The starting design was a helical minibinder of 79 residues, set against small ribosomal subunit protein eS24 from a Hadesarchaea archaeon.

Target sequence: MEIRVVERKENPLVGREEIRFEVLHPGEATPSRQAVRSQLASLLGAEEDLLVILRLRTHQGSSTTLGLAHLYRSPEILSKFAPKHLLQRGVKKEEGEKKEEKKEGGEKGGEG

Starting binder sequence: SLWERVDNMTLEEFRDQLSPEYEYIDERRLRKLRRIFRKLKKEGKKGVYKDIEKLAGDPEMRQFFKNVVDVFYDLAQQQ

Folding the sequences together gives this model.
Amino acid sequence: MEIRVVERKENPLVGREEIRFEVLHPGEATPSRQAVRSQLASLLGAEEDLLVILRLRTHQGSSTTLGLAHLYRSPEILSKFAPKHLLQRGVKKEEGEKKEEKKEGGEKGGEG
Amino acid sequence: SLWERVDNMTLEEFRDQLSPEYEYIDERRLRKLRRIFRKLKKEGKKGVYKDIEKLAGDPEMRQFFKNVVDVFYDLAQQQ
Repeated sequence: MEIRVVERKENPLVGREEIRFEVLHPGEATPSRQAVRSQLASLLGAEEDLLVILRLRTHQGSSTTLGLAHLYRSPEILSKFAPKHLLQRGVKKEEGEKKEEKKEGGEKGGEG
Repeated sequence: SLWERVDNMTLEEFRDQLSPEYEYIDERRLRKLRRIFRKLKKEGKKGVYKDIEKLAGDPEMRQFFKNVVDVFYDLAQQQ
């Protein structure tokens, strides 16, 4: 696969860069989020741990995937602003059973 | 400086910097948030926390604005 950065702009109020990119993968399935993260971080010369892939979208039948990523200035800033579900893949679920019937809601403070 | 960038932002520029996390903030609150940033320079982070509590009734929004203020202040102080 090949990655092409389409737009890279700075957001100083939240301490990050916002990156729109394309993944070209002719003859291949849509690449995994982790494969994109690793290669995009290398392309940007950035720490993979500071890069969050927010969105990957492939049109049906397309060999191009459109993506949106945020690159944070530090792990502290990343922990404050990155969506928690993108940071907690695989680890949070091993915490056990949080009371298997709580579903509560989405209001706030809800699980958060 | 980052302080000068914030002082020179229009309301729309300020809104754009908060997007997509909070792009639907109304104009009245956005003006108050911008004034909080001007006060932040003079009073420091702790000097504006009560203003943030008054600005947002929702705990998630309060935490977001507190994070924005904390991060921006720390970055601006490094300049």

The binder's Phe14, Gln17, Phe37, Val68 and Phe72 gathered around Leu13, in a target loop. Along binder helix 5, Phe64, Asn67, Val68 and Val71 lay against Phe81, in a target helix. Salt bridges joined binder Arg5 to target Glu10 and binder Glu21 to target Arg16. All structures and changes in binding described here were computed, not measured.

## Round 1: P20F+Q63R

The binder with P20F+Q63R was predicted to outbind the starting design by a wide margin, and became the running best. In helix 2, Pro20 had only grazed target Arg16, whereas Phe20 rested on Leu54, Leu68 and His70 in the target's strands. Position 63 made no lasting contact before or after. Covering a largely nonpolar patch with an aromatic ring probably explained the gain, although neither swap was tested alone.

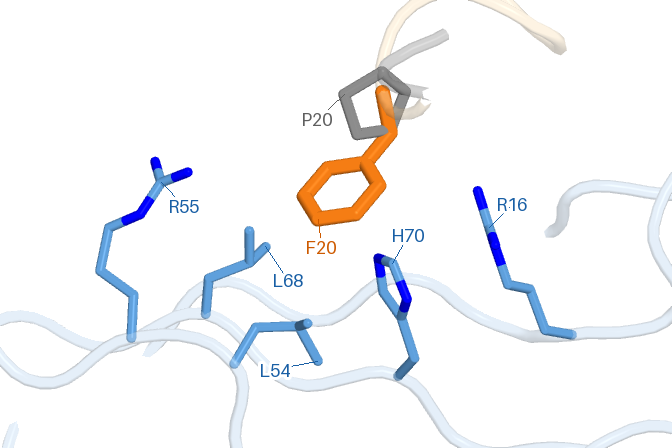
P20F near target Arg16, Leu54, Leu68 and His70, with the old side chain gray, the new one orange and target residues blue. The close-ups each come from a single predicted structure, whose polar contacts are dashed; the discussion ignores those that don't recur across predictions.

## Round 2: Q17E+V71I

Think of Q17E+V71I as a severe downgrade to predicted binding. Gln17 had made a backbone hydrogen bond to target Asn11, and Val71 had touched target Ile77 and Phe81. The variant could not be placed reliably, so no new contacts were available to explain the loss.

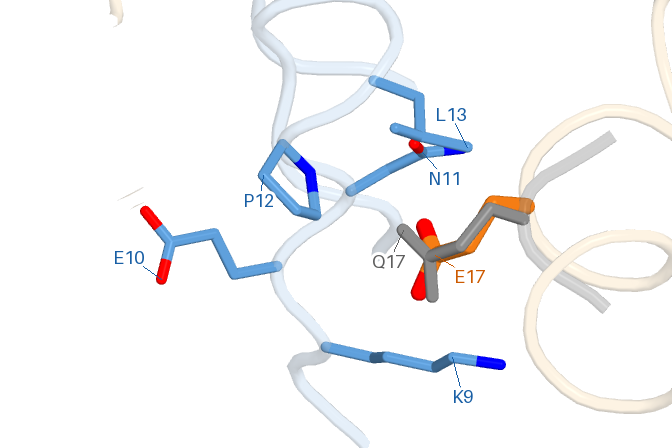
Q17E beside target Glu10, Asn11, Pro12 and Leu13.

## Round 3: F14Y

F14Y left modelled binding essentially unchanged and was not kept. Either ring at this helix 2 position met target Leu13, although binder Phe72 lost its contact with that leucine. The added hydroxyl apparently offered little to a nonpolar partner.

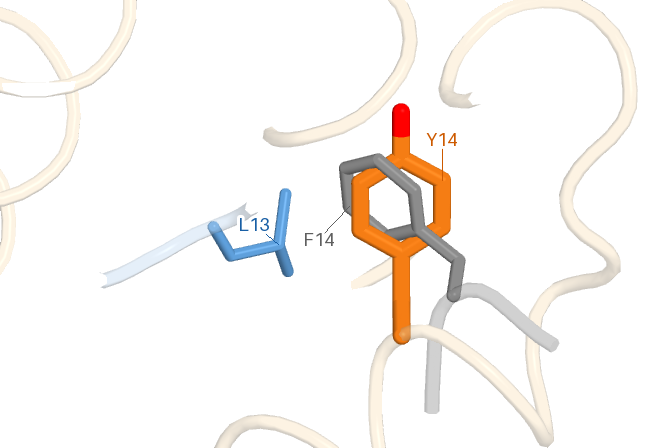
F14Y beside target Leu13.

## Round 4: V68L

In the V68L variant, predicted recognition of the target was about equal to that of the running best. Leu68 still touched target Phe81, but both it and binder Leu18 lost contact with target Leu13. The interface seemed to tolerate this rearrangement without profiting, and valine stayed.

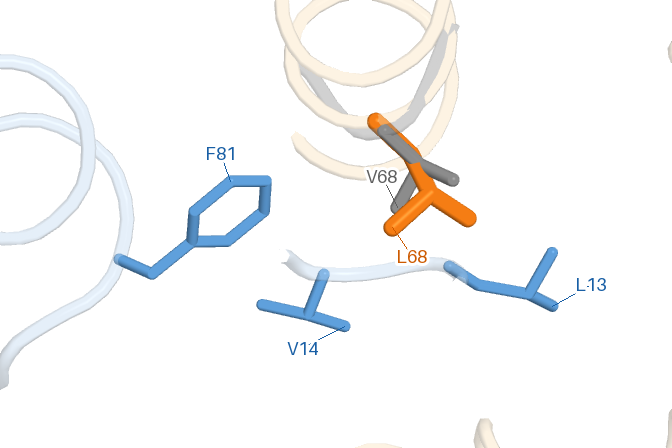
V68L near target Leu13, Val14 and Phe81, with the old binder laid onto the new pose.

## Round 5: E21Q+F64Y

As for E21Q+F64Y, the binder ended up binding worse in the prediction. Neutral Gln21 gave up the salt bridge to target Arg16 and merely brushed Phe81 and Pro83. Tyr64 stayed on target Phe81, while binder Val71 gained target Val14 and binder Val68 lost Leu13. The missing charge pair was a likely cause, but the tyrosine may have contributed.

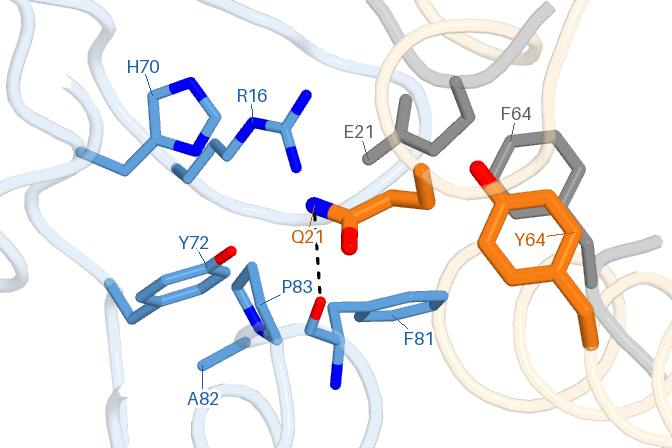
E21Q+F64Y near target Arg16, Phe81 and Pro83.

## Round 6: V71I

The computed binding call for V71I was a loss. Ile71 kept valine's contacts with target Ile77 and Phe81 and added Lys80, so touching more did not help; perhaps the extra carbon crowded the helices. The loss was milder than in round 2, suggesting that Q17E had done harm of its own.

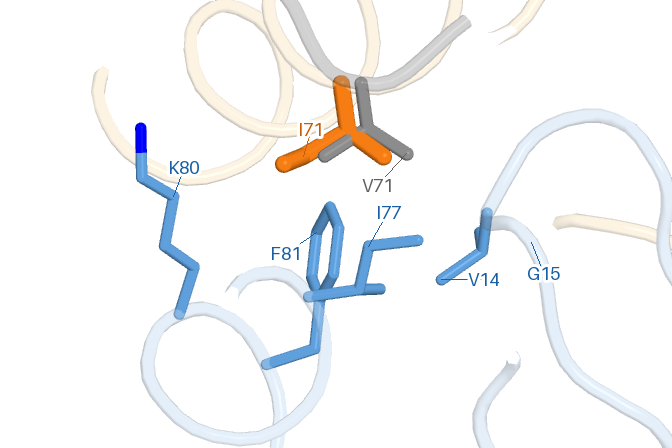
V71I against target Ile77, Lys80 and Phe81.

## Round 7: Q17N

The binder with Q17N was predicted to outbind the running best, and replaced it. Like glutamine, Asn17 made a backbone hydrogen bond to target Asn11 and lay against Asn11 and Leu13. The shorter amide may have fitted more neatly, but the unchanged contacts did not explain the gain.

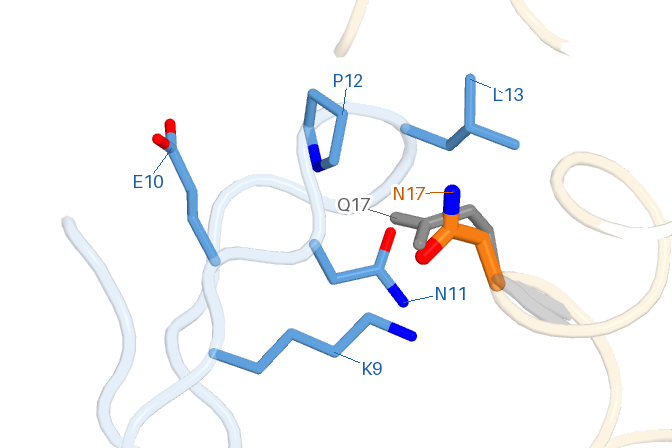
Q17N near target Asn11, Pro12 and Leu13, with the old binder laid onto the new pose.

## Round 8: R5I+M61K

Think of R5I+M61K as an upgrade to predicted binding; both swaps were carried forward. In helix 1, Ile5 gave up arginine's salt bridge to target Glu10 but stayed on Pro12, whose nonpolar ring plausibly suited it. Position 61, in helix 5, had no regular target partner either way. The credit could not be divided, but this salt bridge appeared dispensable.

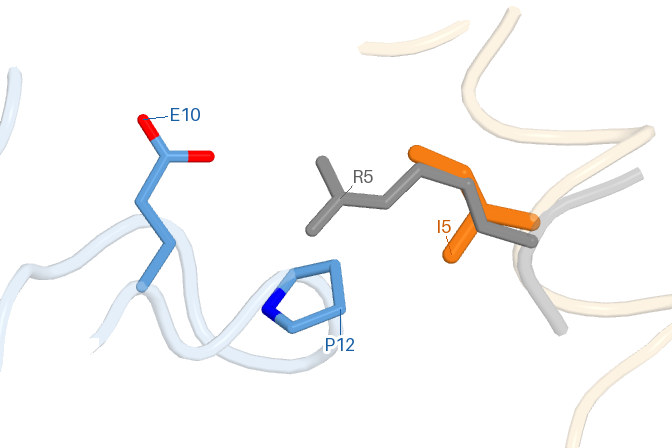
R5I beside target Glu10 and Pro12.

## Round 9: D16W+F20H+E21Y+L75I

D16W+F20H+E21Y+L75I sharply weakened modelled binding. His20 kept target His70 but lost Leu54 and Leu68. Both His20 and Tyr21 hydrogen-bonded to target Arg16, whose salt bridge was gone, and Tyr21 also reached Phe81. Trp16 made a new contact with target Lys9, and Ile75 kept leucine's partners, Arg73 and Ile77. The additions probably could not repay the lost nonpolar cover and charge pairing.

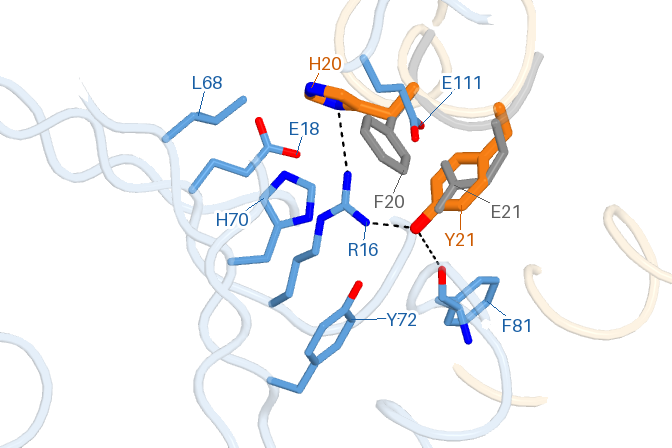
F20H+E21Y near target Arg16, Leu68, His70 and Phe81, with the old binder laid onto the new pose.

## Round 10: S1N+D58E

In the S1N+D58E variant, predicted recognition roughly matched that of the running best, and the pair was not kept. Both swaps were conservative and sat in binder loops that engaged the target neither before nor after.

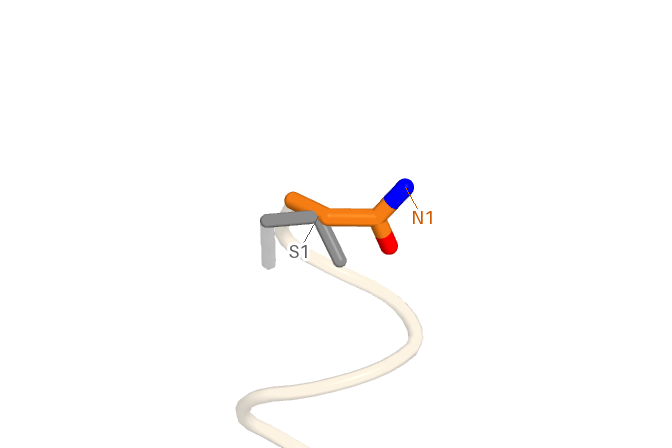
S1N, with no target residue close enough to draw.

## Round 11: G57K

As for G57K, the binder was expected to bind about as well as before. Lysine added a charge to a binder loop but, like glycine, found no stable partner on the target. Gly57 stayed.

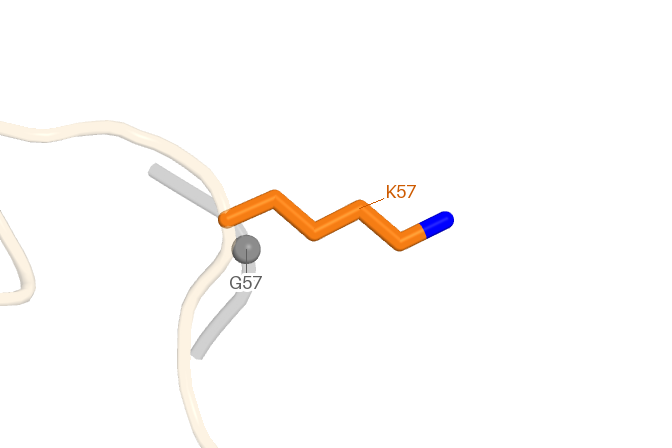
G57K, with no target residue near enough to show.

## Round 12: V71M

The computed binding call for V71M was a large loss. Met71 retained target Ile77 and Phe81 and extended to Glu76 and Lys80. As with isoleucine, a larger side chain touched more and fared worse, suggesting limited room against this target helix.

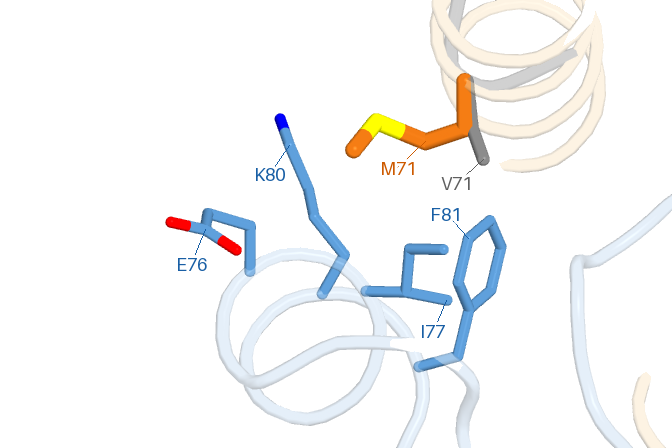
V71M near target Glu76, Ile77, Lys80 and Phe81, with the old binder laid onto the new pose.

## Round 13: E21R+F72E

The binder with E21R+F72E was predicted to fall far short of the running best. No trustworthy bound arrangement emerged, leaving only the old contacts as clues. One swap put a positive charge where Glu21 had paired with target Arg16; the other put a carboxylate where Phe72 had covered target Pro12 and Leu13. Either could have been disruptive.

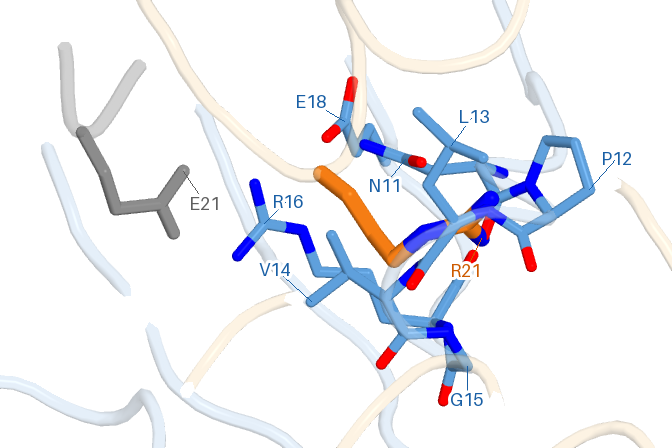
E21R near target Leu13, Arg16 and Glu18, with the variant laid onto the earlier design's pose.

## Round 14: S1N+F14M+L33F+A56I

S1N+F14M+L33F+A56I strengthened predicted binding, and all four swaps entered the running best. Met14 only skimmed target Leu13, where phenylalanine had rested, while binder Val6 gained contact with that leucine. Position 33 in helix 3 and loop positions 1 and 56 remained without firm target contacts. Repacking within the binder may have helped, but no single swap could be credited.

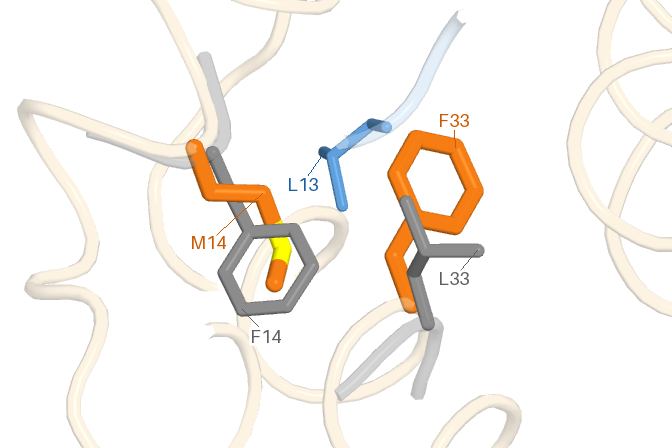
F14M+L33F with target Leu13.

## Round 15: I5W+E21Y

In the I5W+E21Y variant, predicted recognition was far poorer than in the running best. Trp5 reached target Leu13 as well as Pro12. Tyr21 traded the salt bridge for packing and hydrogen bonds with target Arg16 and Phe81. Binder Leu2 and Phe64 gained target Pro12 and Val14, respectively, but binder Val6 lost Leu13 and Phe20 lost Leu68. Suspicion again fell on removing Glu21, though the bulky tryptophan could have shared the blame.

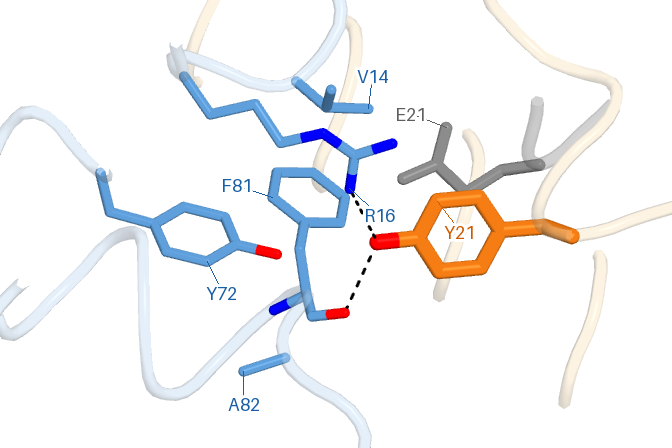
E21Y near target Arg16, Tyr72 and Phe81.

## Round 16: F20Y

As for F20Y, the binder ended up with weaker modelled binding, so Phe20 stayed. Tyr20 met the same target residues, Leu54, Leu68 and His70, leaving the loss unexplained by contacts. One possibility was the cost of drawing a hydroxyl out of water onto a largely nonpolar surface.

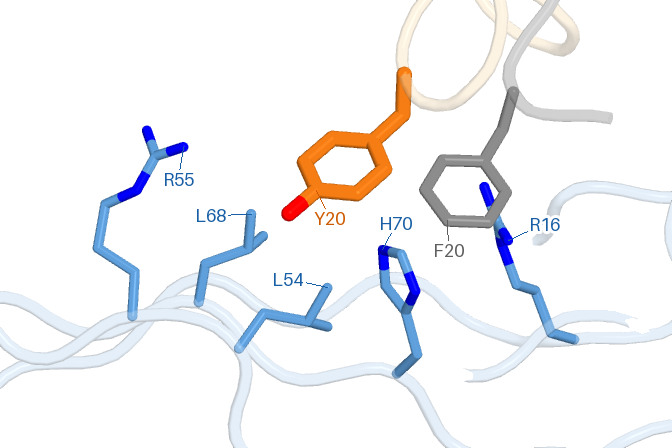
F20Y against target Leu54, Leu68 and His70.

## What the target wanted

The overall best design came from round 14 and was predicted to bind far better than the start. It carried S1N+R5I+F14M+Q17N+P20F+L33F+A56I+M61K+Q63R.

Final binder sequence: NLWEIVDNMTLEEMRDNLSFEYEYIDERRLRKFRRIFRKLKKEGKKGVYKDIEKLIGDPEKRRFFKNVVDVFYDLAQQQ

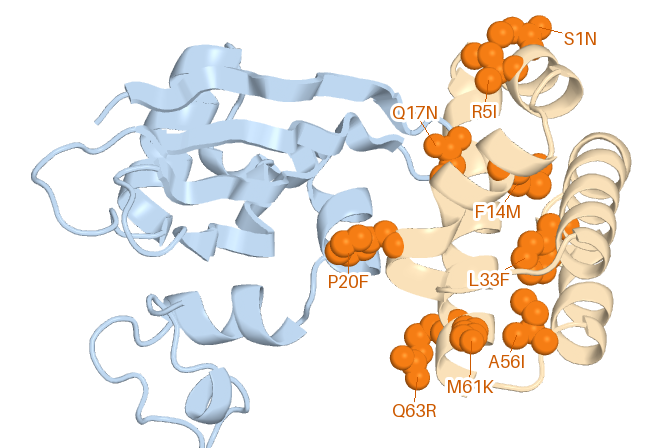
The whole final complex, with the target pale blue, the binder pale orange and side chains that differ from the start as orange spheres.

The predictions favored a binder that covered three largely nonpolar sites. At the target's Pro12 and Leu13, the cover came from binder Ile5, Val6, Met9, Leu18, Phe37, Val68 and Phe72, with the short, neutral Asn17 alongside at target Asn11. At the target helix bearing Ile77 and Phe81, it came from binder Phe64, Asn67, Val68, Val71 and Leu75, with compact valine preferred at 71. On the target's strands, a plain aromatic ring at binder position 20 suited Leu54, Leu68 and His70.

The predictions also favored a negative charge at binder position 21, opposite target Arg16: every variant lacking it fared worse, although each carried other swaps too. They argued against enlarging position 71, making the ring at 20 more polar and, less certainly, placing acidic side chains at 17 or 72. Extra contacts alone were a poor guide to predicted binding; size and chemical fit appeared to matter more.